# Fitting a nanobody to a patch of grease and charge

How do you cover a surface where oily side chains sit beside charged ones? This site on a COG3650 family protein from Novosphingobium mixes methionines and aromatic rings with acids and arginines, many of them on loops. A binder has to bury the greasy parts without stranding the charges.

The binder here was a 120-residue nanobody. All structures and outcomes were computed, and none was checked at the bench.

Target sequence: MPGDAADHRPWNGITAQETVHFMGTEPFWNGTVGPRGLTYATPGDEKGETAPVTRFAGRGGVSFSGVLSDKPTTLVVTPGECSDGMSDARYPFIVTLRIGETTLKGCGWTDREPRSRTGG

Starting nanobody: QVQLQESGGGLVQPGGSLRLSCTASESILSIGLMGWYRQISGKERELVARIHLWIPLTDYSDSVKGRFTITRDNTKNTVYLQMNSLKRGDTAVYYCNAVMKRDGVKYDIWGQGTQVTVSS

Backbone model:
């Protein structure tokens, strides 16, 4: 039986009003994206850089497009179990951030879909 | 190689407070996680609190939540554990831990441990 994955409705796992928190560990980077824009930060620049974005909800996730440091920037968020590779935390989203020609992969979560810790 | 120097343990009465310090031999901005584990006599080492140094996230064990606070001072390469409302059950050796990632390989670094004793 073909699943409802052929449904043409946009994926609704993250609403336009929600903030997605994201991060990666090789190299270390983090940020948020939501109604107030996308913030990209690093340990050496903790306040980071914030830019407005346009949100697009596809069938398998959401993307956010804008400009950081005069470079085209896109963040793609898809559902999937994600590990930071450093702790026992698990994250409900996989993220890919492209800034110009640089591509960074990491994990994401929201208040409705938080990260979890399964052991010690 | 990174070394961790702990201090601040001691003897305190129930209801009292102590502040533990853990100083790293290099910038904590290059370390991914720092935190505190404890070993209660006769038990396995357990997480107390940790701070993610690349994102603004902290984790606490349920047994210390609301009583203990982990913080960092990047200029001193130091992480602190403020322990308030101490109970006899908090008596343990407290170990500083750092988790690093170098060339894709994860490393755990441990301090020597500092005794905290809660007794009247």

Residues are numbered straight along each chain, with no antibody numbering scheme. In each trial, a script made one or two swaps in the baseline, the best design so far. Swaps always refer to the binder.

## Trial 1: I55K and L57I

In the binder's CDR2 loop, I55 lay against target M23 and N30, and L57 against target W109 and R115. With both swapped, the predicted interface was worse than the baseline's.

I57 kept both partners, but K55 lost M23 and only grazed N30. A charged tip may suit this spot poorly, though either swap could have been responsible.

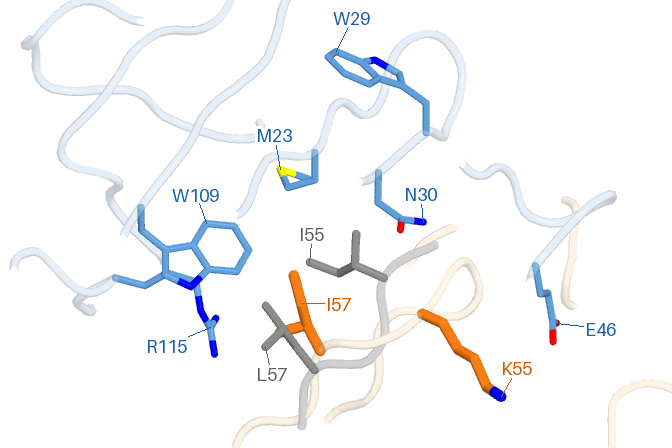
I55K and L57I near target M23, N30, W109 and R115, with old side chains in gray, new ones in orange and target residues in blue. The close-ups each come from a single predicted structure, whose polar contacts are dashed; a bond that most other predictions lack is treated as absent in the text.

## Trial 2: R50K and I55W

R50, also in CDR2, formed a salt bridge with target D88 while sitting near the like charges of R115 and R117. I55 touched target M23 and N30. The baseline was predicted to remain the better binder.

K50 kept the bridge, and W55 traded M23 for target W109. Binder G104 gained a backbone hydrogen bond to target E26, but binder W54 lost target T25, D84 and M86. The added bulk may have dislodged its neighbor.

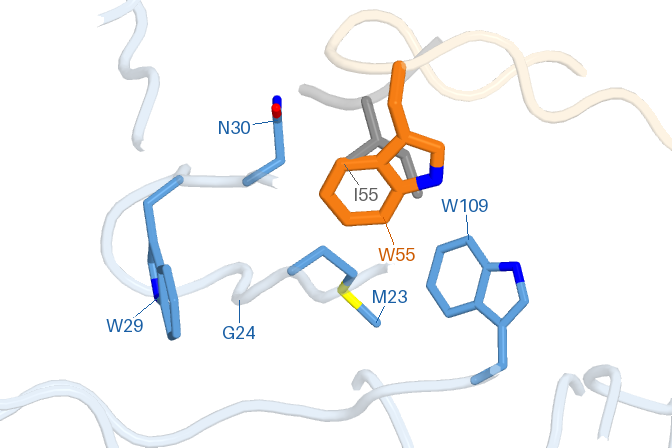
I55W beside target M23, N30 and W109.

## Trial 3: I55A and D103G

This trial trimmed I55, the partner of target M23 and N30, along with D103, a CDR3 residue with no lasting contact. The binder's modelled hold was about unchanged.

A55 still reached N30, and G103 touched nothing steadily. The M23 contact at position 55 seemed dispensable, unless the glycine offset its loss. The starting design stayed as the baseline.

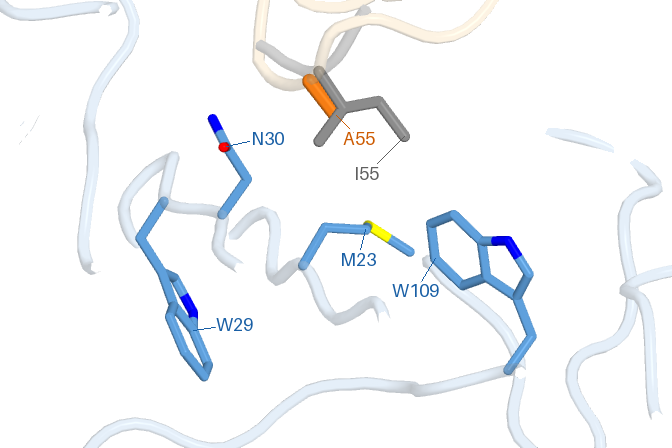
I55A beside target M23 and N30.

## Trial 4: K101R

K101 in CDR3 rested on target M86. With arginine there, the predicted interface was roughly equal to the baseline's.

R101 left M86 and formed a salt bridge with target E26. Exposed salt bridges compete with water, so this one may only have repaid the lost packing. The swap was not kept.

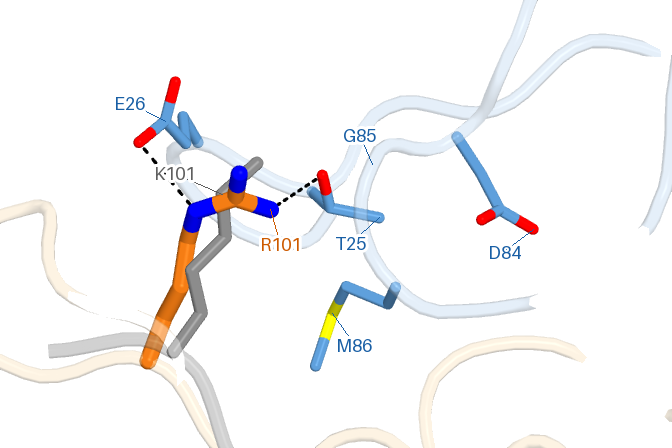
K101R near target E26 and M86.

## Trial 5: W54F and K101L

W54 in CDR2 spread across target M23, T25, F28, D84 and M86, with a backbone hydrogen bond to N30. K101 touched target M86. The variant was predicted to outperform the baseline, and both swaps were carried forward.

F54 settled on target F28 and P43, while L101 covered T25, E26 and M86. Binder P56 picked up target N30, and G104 made a backbone hydrogen bond to target E26. A smaller ring and an uncharged neighbor for M86 could each have helped, but this trial could not separate them.

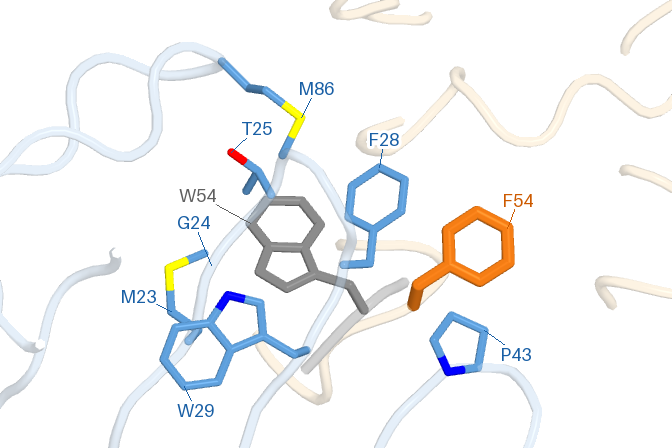
W54F among target M23, T25, F28, P43 and M86.

## Trial 6: S30N

S30 in the binder's CDR1 had no regular contact with the target. With asparagine in its place, the computed grip was weaker.

The new side chain merely brushed target F28. Binder F54 shifted from target P43 to T25, P56 lost target N30, and D59 gained packing on target R117. These changes suggested a shifted pose but did not clearly explain the decline.

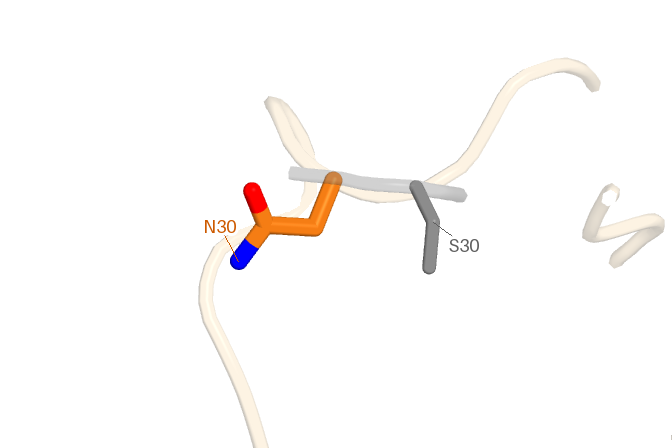
S30N, with the old binder laid onto the new pose and no target residue close enough to draw.

## Trial 7: G32T and L33I

In CDR1, G32 skimmed target F28 and M86, and L33 sat on M86 and S87. The predicted interface came out about level with the baseline's, so neither swap stayed.

T32 packed against F28 and M86, while I33 kept only M86. Binder L101 and G104 both lost target E26. The gains and losses may have cancelled.

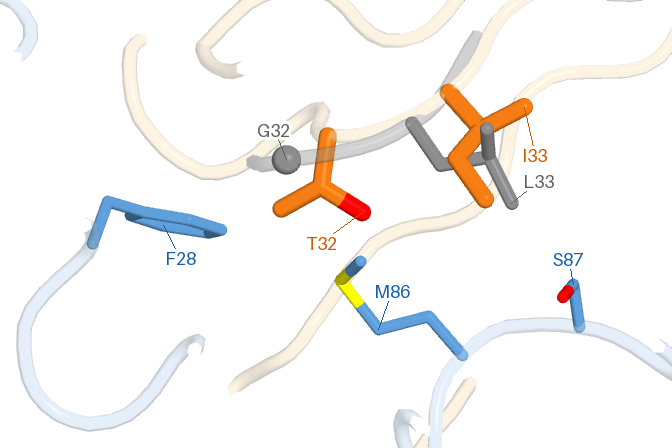
G32T and L33I beside target F28, M86 and S87.

## Trial 8: G32N and L33M

The same pair changed again: G32, at the edge of target F28 and M86, and L33, on M86 and S87. The baseline was predicted to be the better binder by a wide margin.

N32 packed on F28 and M86, M33 kept both of leucine's partners, and binder L101 lost target E26. The contacts hardly accounted for so large a drop. Burying a polar amide between greasy side chains was one possible cost.

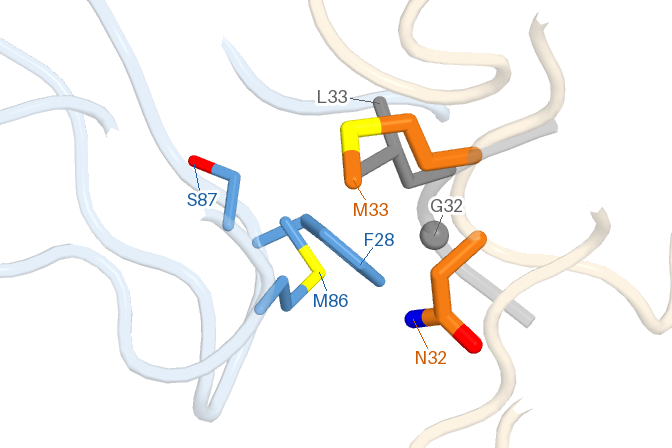
G32N and L33M beside target F28, M86 and S87.

## Trial 9: F54W

F54, which lay on target F28 and P43, went back to tryptophan while L101 stayed. The modelled hold was much weaker.

W54 reached target M23, T25, F28 and N30, and binder P56 lost N30. This single swap showed that phenylalanine was strongly favored alongside L101. The larger ring touched more residues but perhaps kept the loop from seating well.

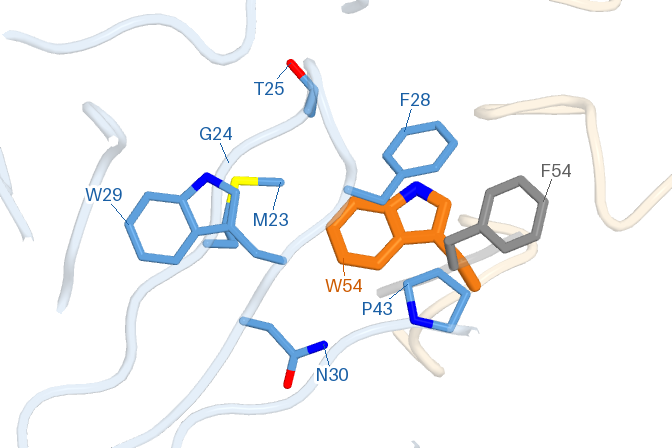
F54W among target M23, T25, F28, N30 and P43.

## Trial 10: D59W and K106M

D59 in CDR2 formed a salt bridge with target R115, and K106 in CDR3 leaned on target M86. The predicted interface was far worse than the baseline's.

The variant found no reliable placement, so its contacts could not be read. Removing the acid that paired with R115 was a plausible cause, though it was never tested alone.

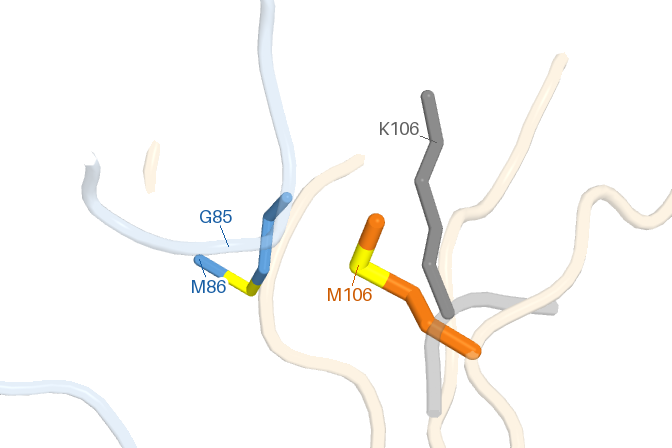
K106M near target G85 and M86, with the variant laid onto the earlier design's pose.

## Trial 11: I55V and T58I

In this baseline, I55 touched target M23, F28 and N30, and nearby T58 made a backbone hydrogen bond to target R115. The baseline was expected to bind better than the variant.

V55 lost F28, and I58 only brushed R115. Binder F54 gained a backbone hydrogen bond to target N30 as P56 lost contact with it. Since alanine had been tolerated at 55 earlier, the lost bond at 58 was the likelier culprit.

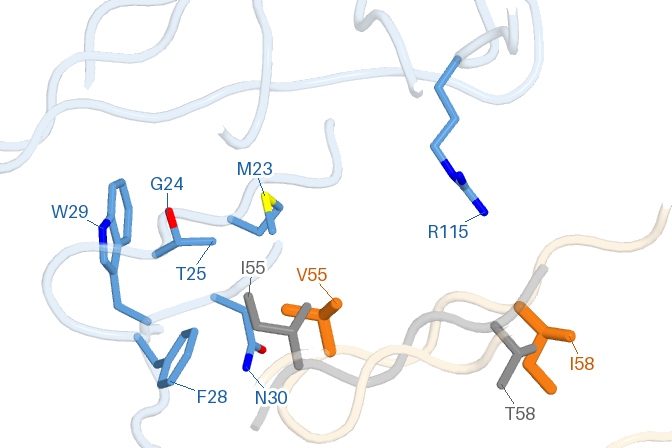
I55V and T58I near target M23, F28, N30 and R115.

## Trial 12: R50L

R50 paired with target D88, close to the positive R115 and R117. With leucine there, the predicted hold was weaker.

L50 barely reached R117. Binder D59 gained packing on that arginine, and P56 lost target N30. The salt bridge was apparently worth more than relief from the nearby like charges.

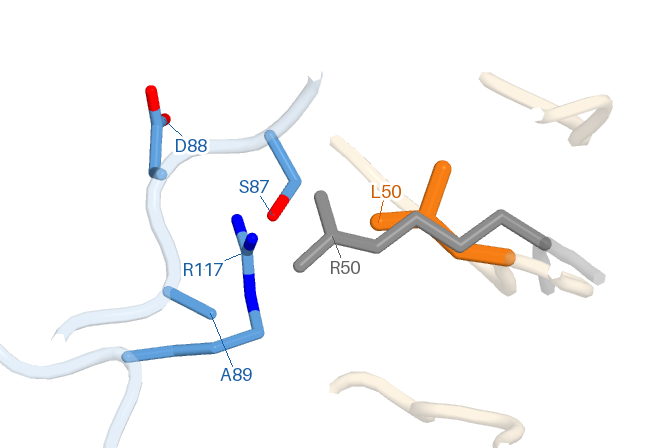
R50L near target D88 and R117.

## Trial 13: L33S and G104Y

L33 covered target M86 and S87, while G104 in CDR3 bonded to target E26 through its backbone. The computed interface fell far below the baseline's.

No trustworthy binding arrangement emerged. Serine would offer M86 little greasy surface, and tyrosine might disturb a turn that relied on glycine's flexibility. Either could have done the damage.

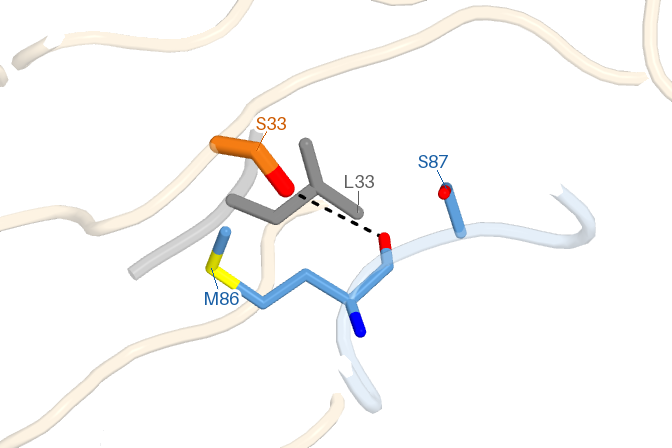
L33S beside target M86 and S87.

## Trial 14: L29I and L33V

Binder L29 in CDR1 just reached target F28, and L33 lay on M86 and S87. The baseline was predicted to stay ahead.

I29 made no lasting contact, and V33 kept only M86. Binder R50 picked up target S87, but K106 lost target M86. Thinner coverage of that methionine may have been the cost.

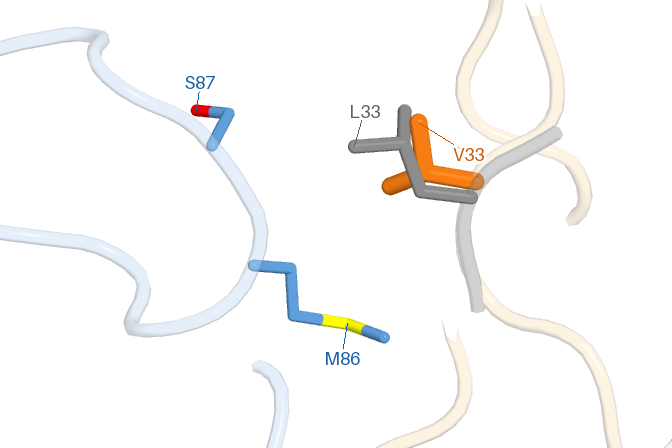
L33V beside target M86 and S87.

## Trial 15: H52Y

H52 in CDR2 made only glancing contact with target M23, D84 and M86. With tyrosine, the modelled hold was stronger, and this became the baseline.

Y52 packed on M23 and M86 and hydrogen-bonded to target D84, S87 and R115. Binder F54 left target P43 for M23 and T25, and its backbone bonded to target N30, which P56 released. Tyrosine probably suited this mixed pocket by offering a ring to the methionines and a hydroxyl to the polar groups.

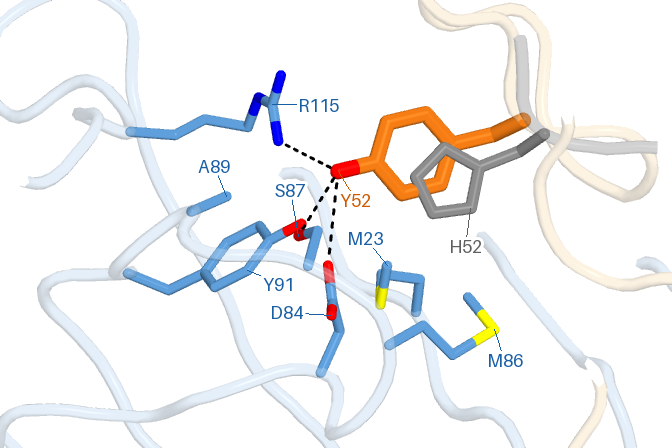
H52Y among target M23, D84, M86, S87 and R115.

## Trial 16: L53S and M100K

Neither L53 in CDR2 nor M100 in CDR3 touched the target consistently. The predicted interface improved on the baseline's, and both swaps were kept.

S53 still made no steady contact, and K100 just grazed target M86. Binder Y52 gained packing on target D84, while Y52 and F54 both came off M86. The contacts did not explain the gain, which may have come from changes in loop shape.

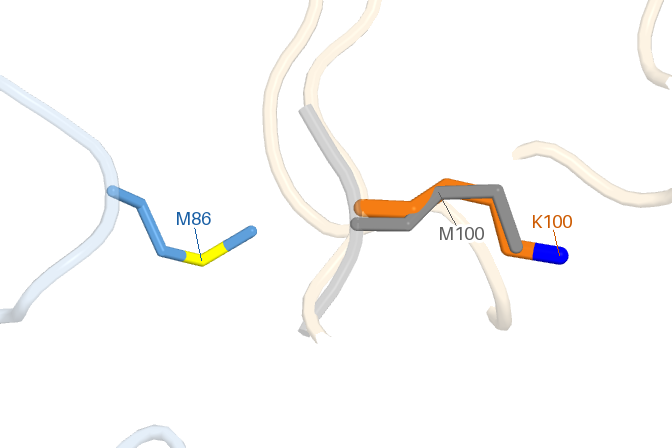
M100K near target M86.

## Trial 17: L33F and L101F

L33 rested on target M86 and S87, and L101 on T25, E26 and M86. The baseline was predicted to bind far better than this variant.

F33 kept its partners, but F101 left T25 and E26 and lay on G85 and M86. Binder L29, S53 and F54 gained contacts, yet Y52 lost target M23 and its hydrogen bond to D84. Two added rings around M86 may have crowded the tyrosine out of position.

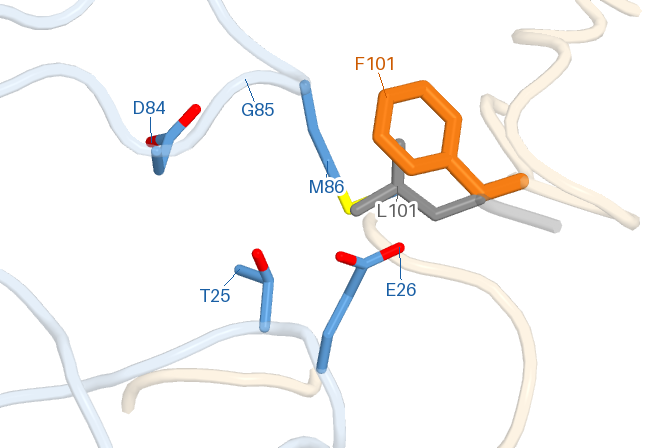
L33F and L101F were tried together; shown is L101F near target T25, E26, G85 and M86.

## What this target wants

The best design came from trial 16 and carried H52Y, L53S, W54F, M100K and K101L. It was predicted to bind far better than the starting nanobody, with a confidently modelled interface.

Final nanobody: QVQLQESGGGLVQPGGSLRLSCTASESILSIGLMGWYRQISGKERELVARIYSFIPLTDYSDSVKGRFTITRDNTKNTVYLQMNSLKRGDTAVYYCNAVKLRDGVKYDIWGQGTQVTVSS

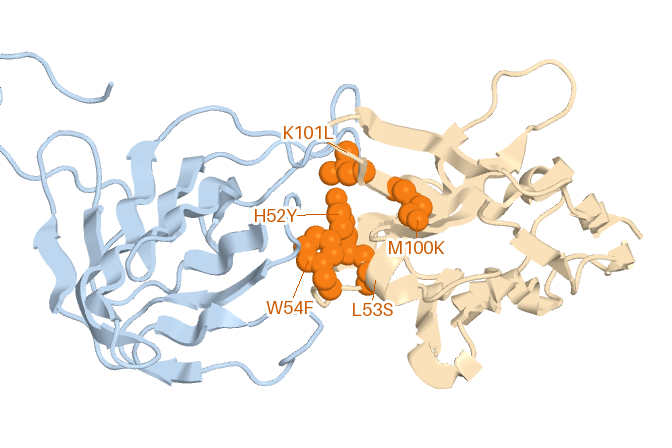
The final complex, with the target in pale blue, the binder in pale orange and side chains that differ from the start as orange spheres.

The predictions favored a core built on CDR2. Tyrosine at 52 packed on target M23 and D84 and hydrogen-bonded to D84, S87, Y91 and R115. Phenylalanine at 54, preferred over tryptophan, covered target M23, T25 and F28. Beside them, I55 met target M23 and N30, and L57 met W109 and R115.

Around target M86, the favored design placed aliphatic L33, V99 and L101, along with K106. L101 also reached target E26, which bonded to the backbone of G104. On the charged side, the predictions favored a positive residue at 50 for target D88 and were consistent with keeping an acid at 59 for target R115. Framework L47 rested on target R117.

The clearest things to avoid were tryptophan at 54, leucine at 50 and asparagine at 30, each predicted to weaken binding on its own. Paired swaps also argued, less directly, against large rings around target M86, a very small residue at 33, and bulk at 59 or 104. Touching more of the target did not reliably improve predicted binding; side chains that matched the local size and chemistry fared best.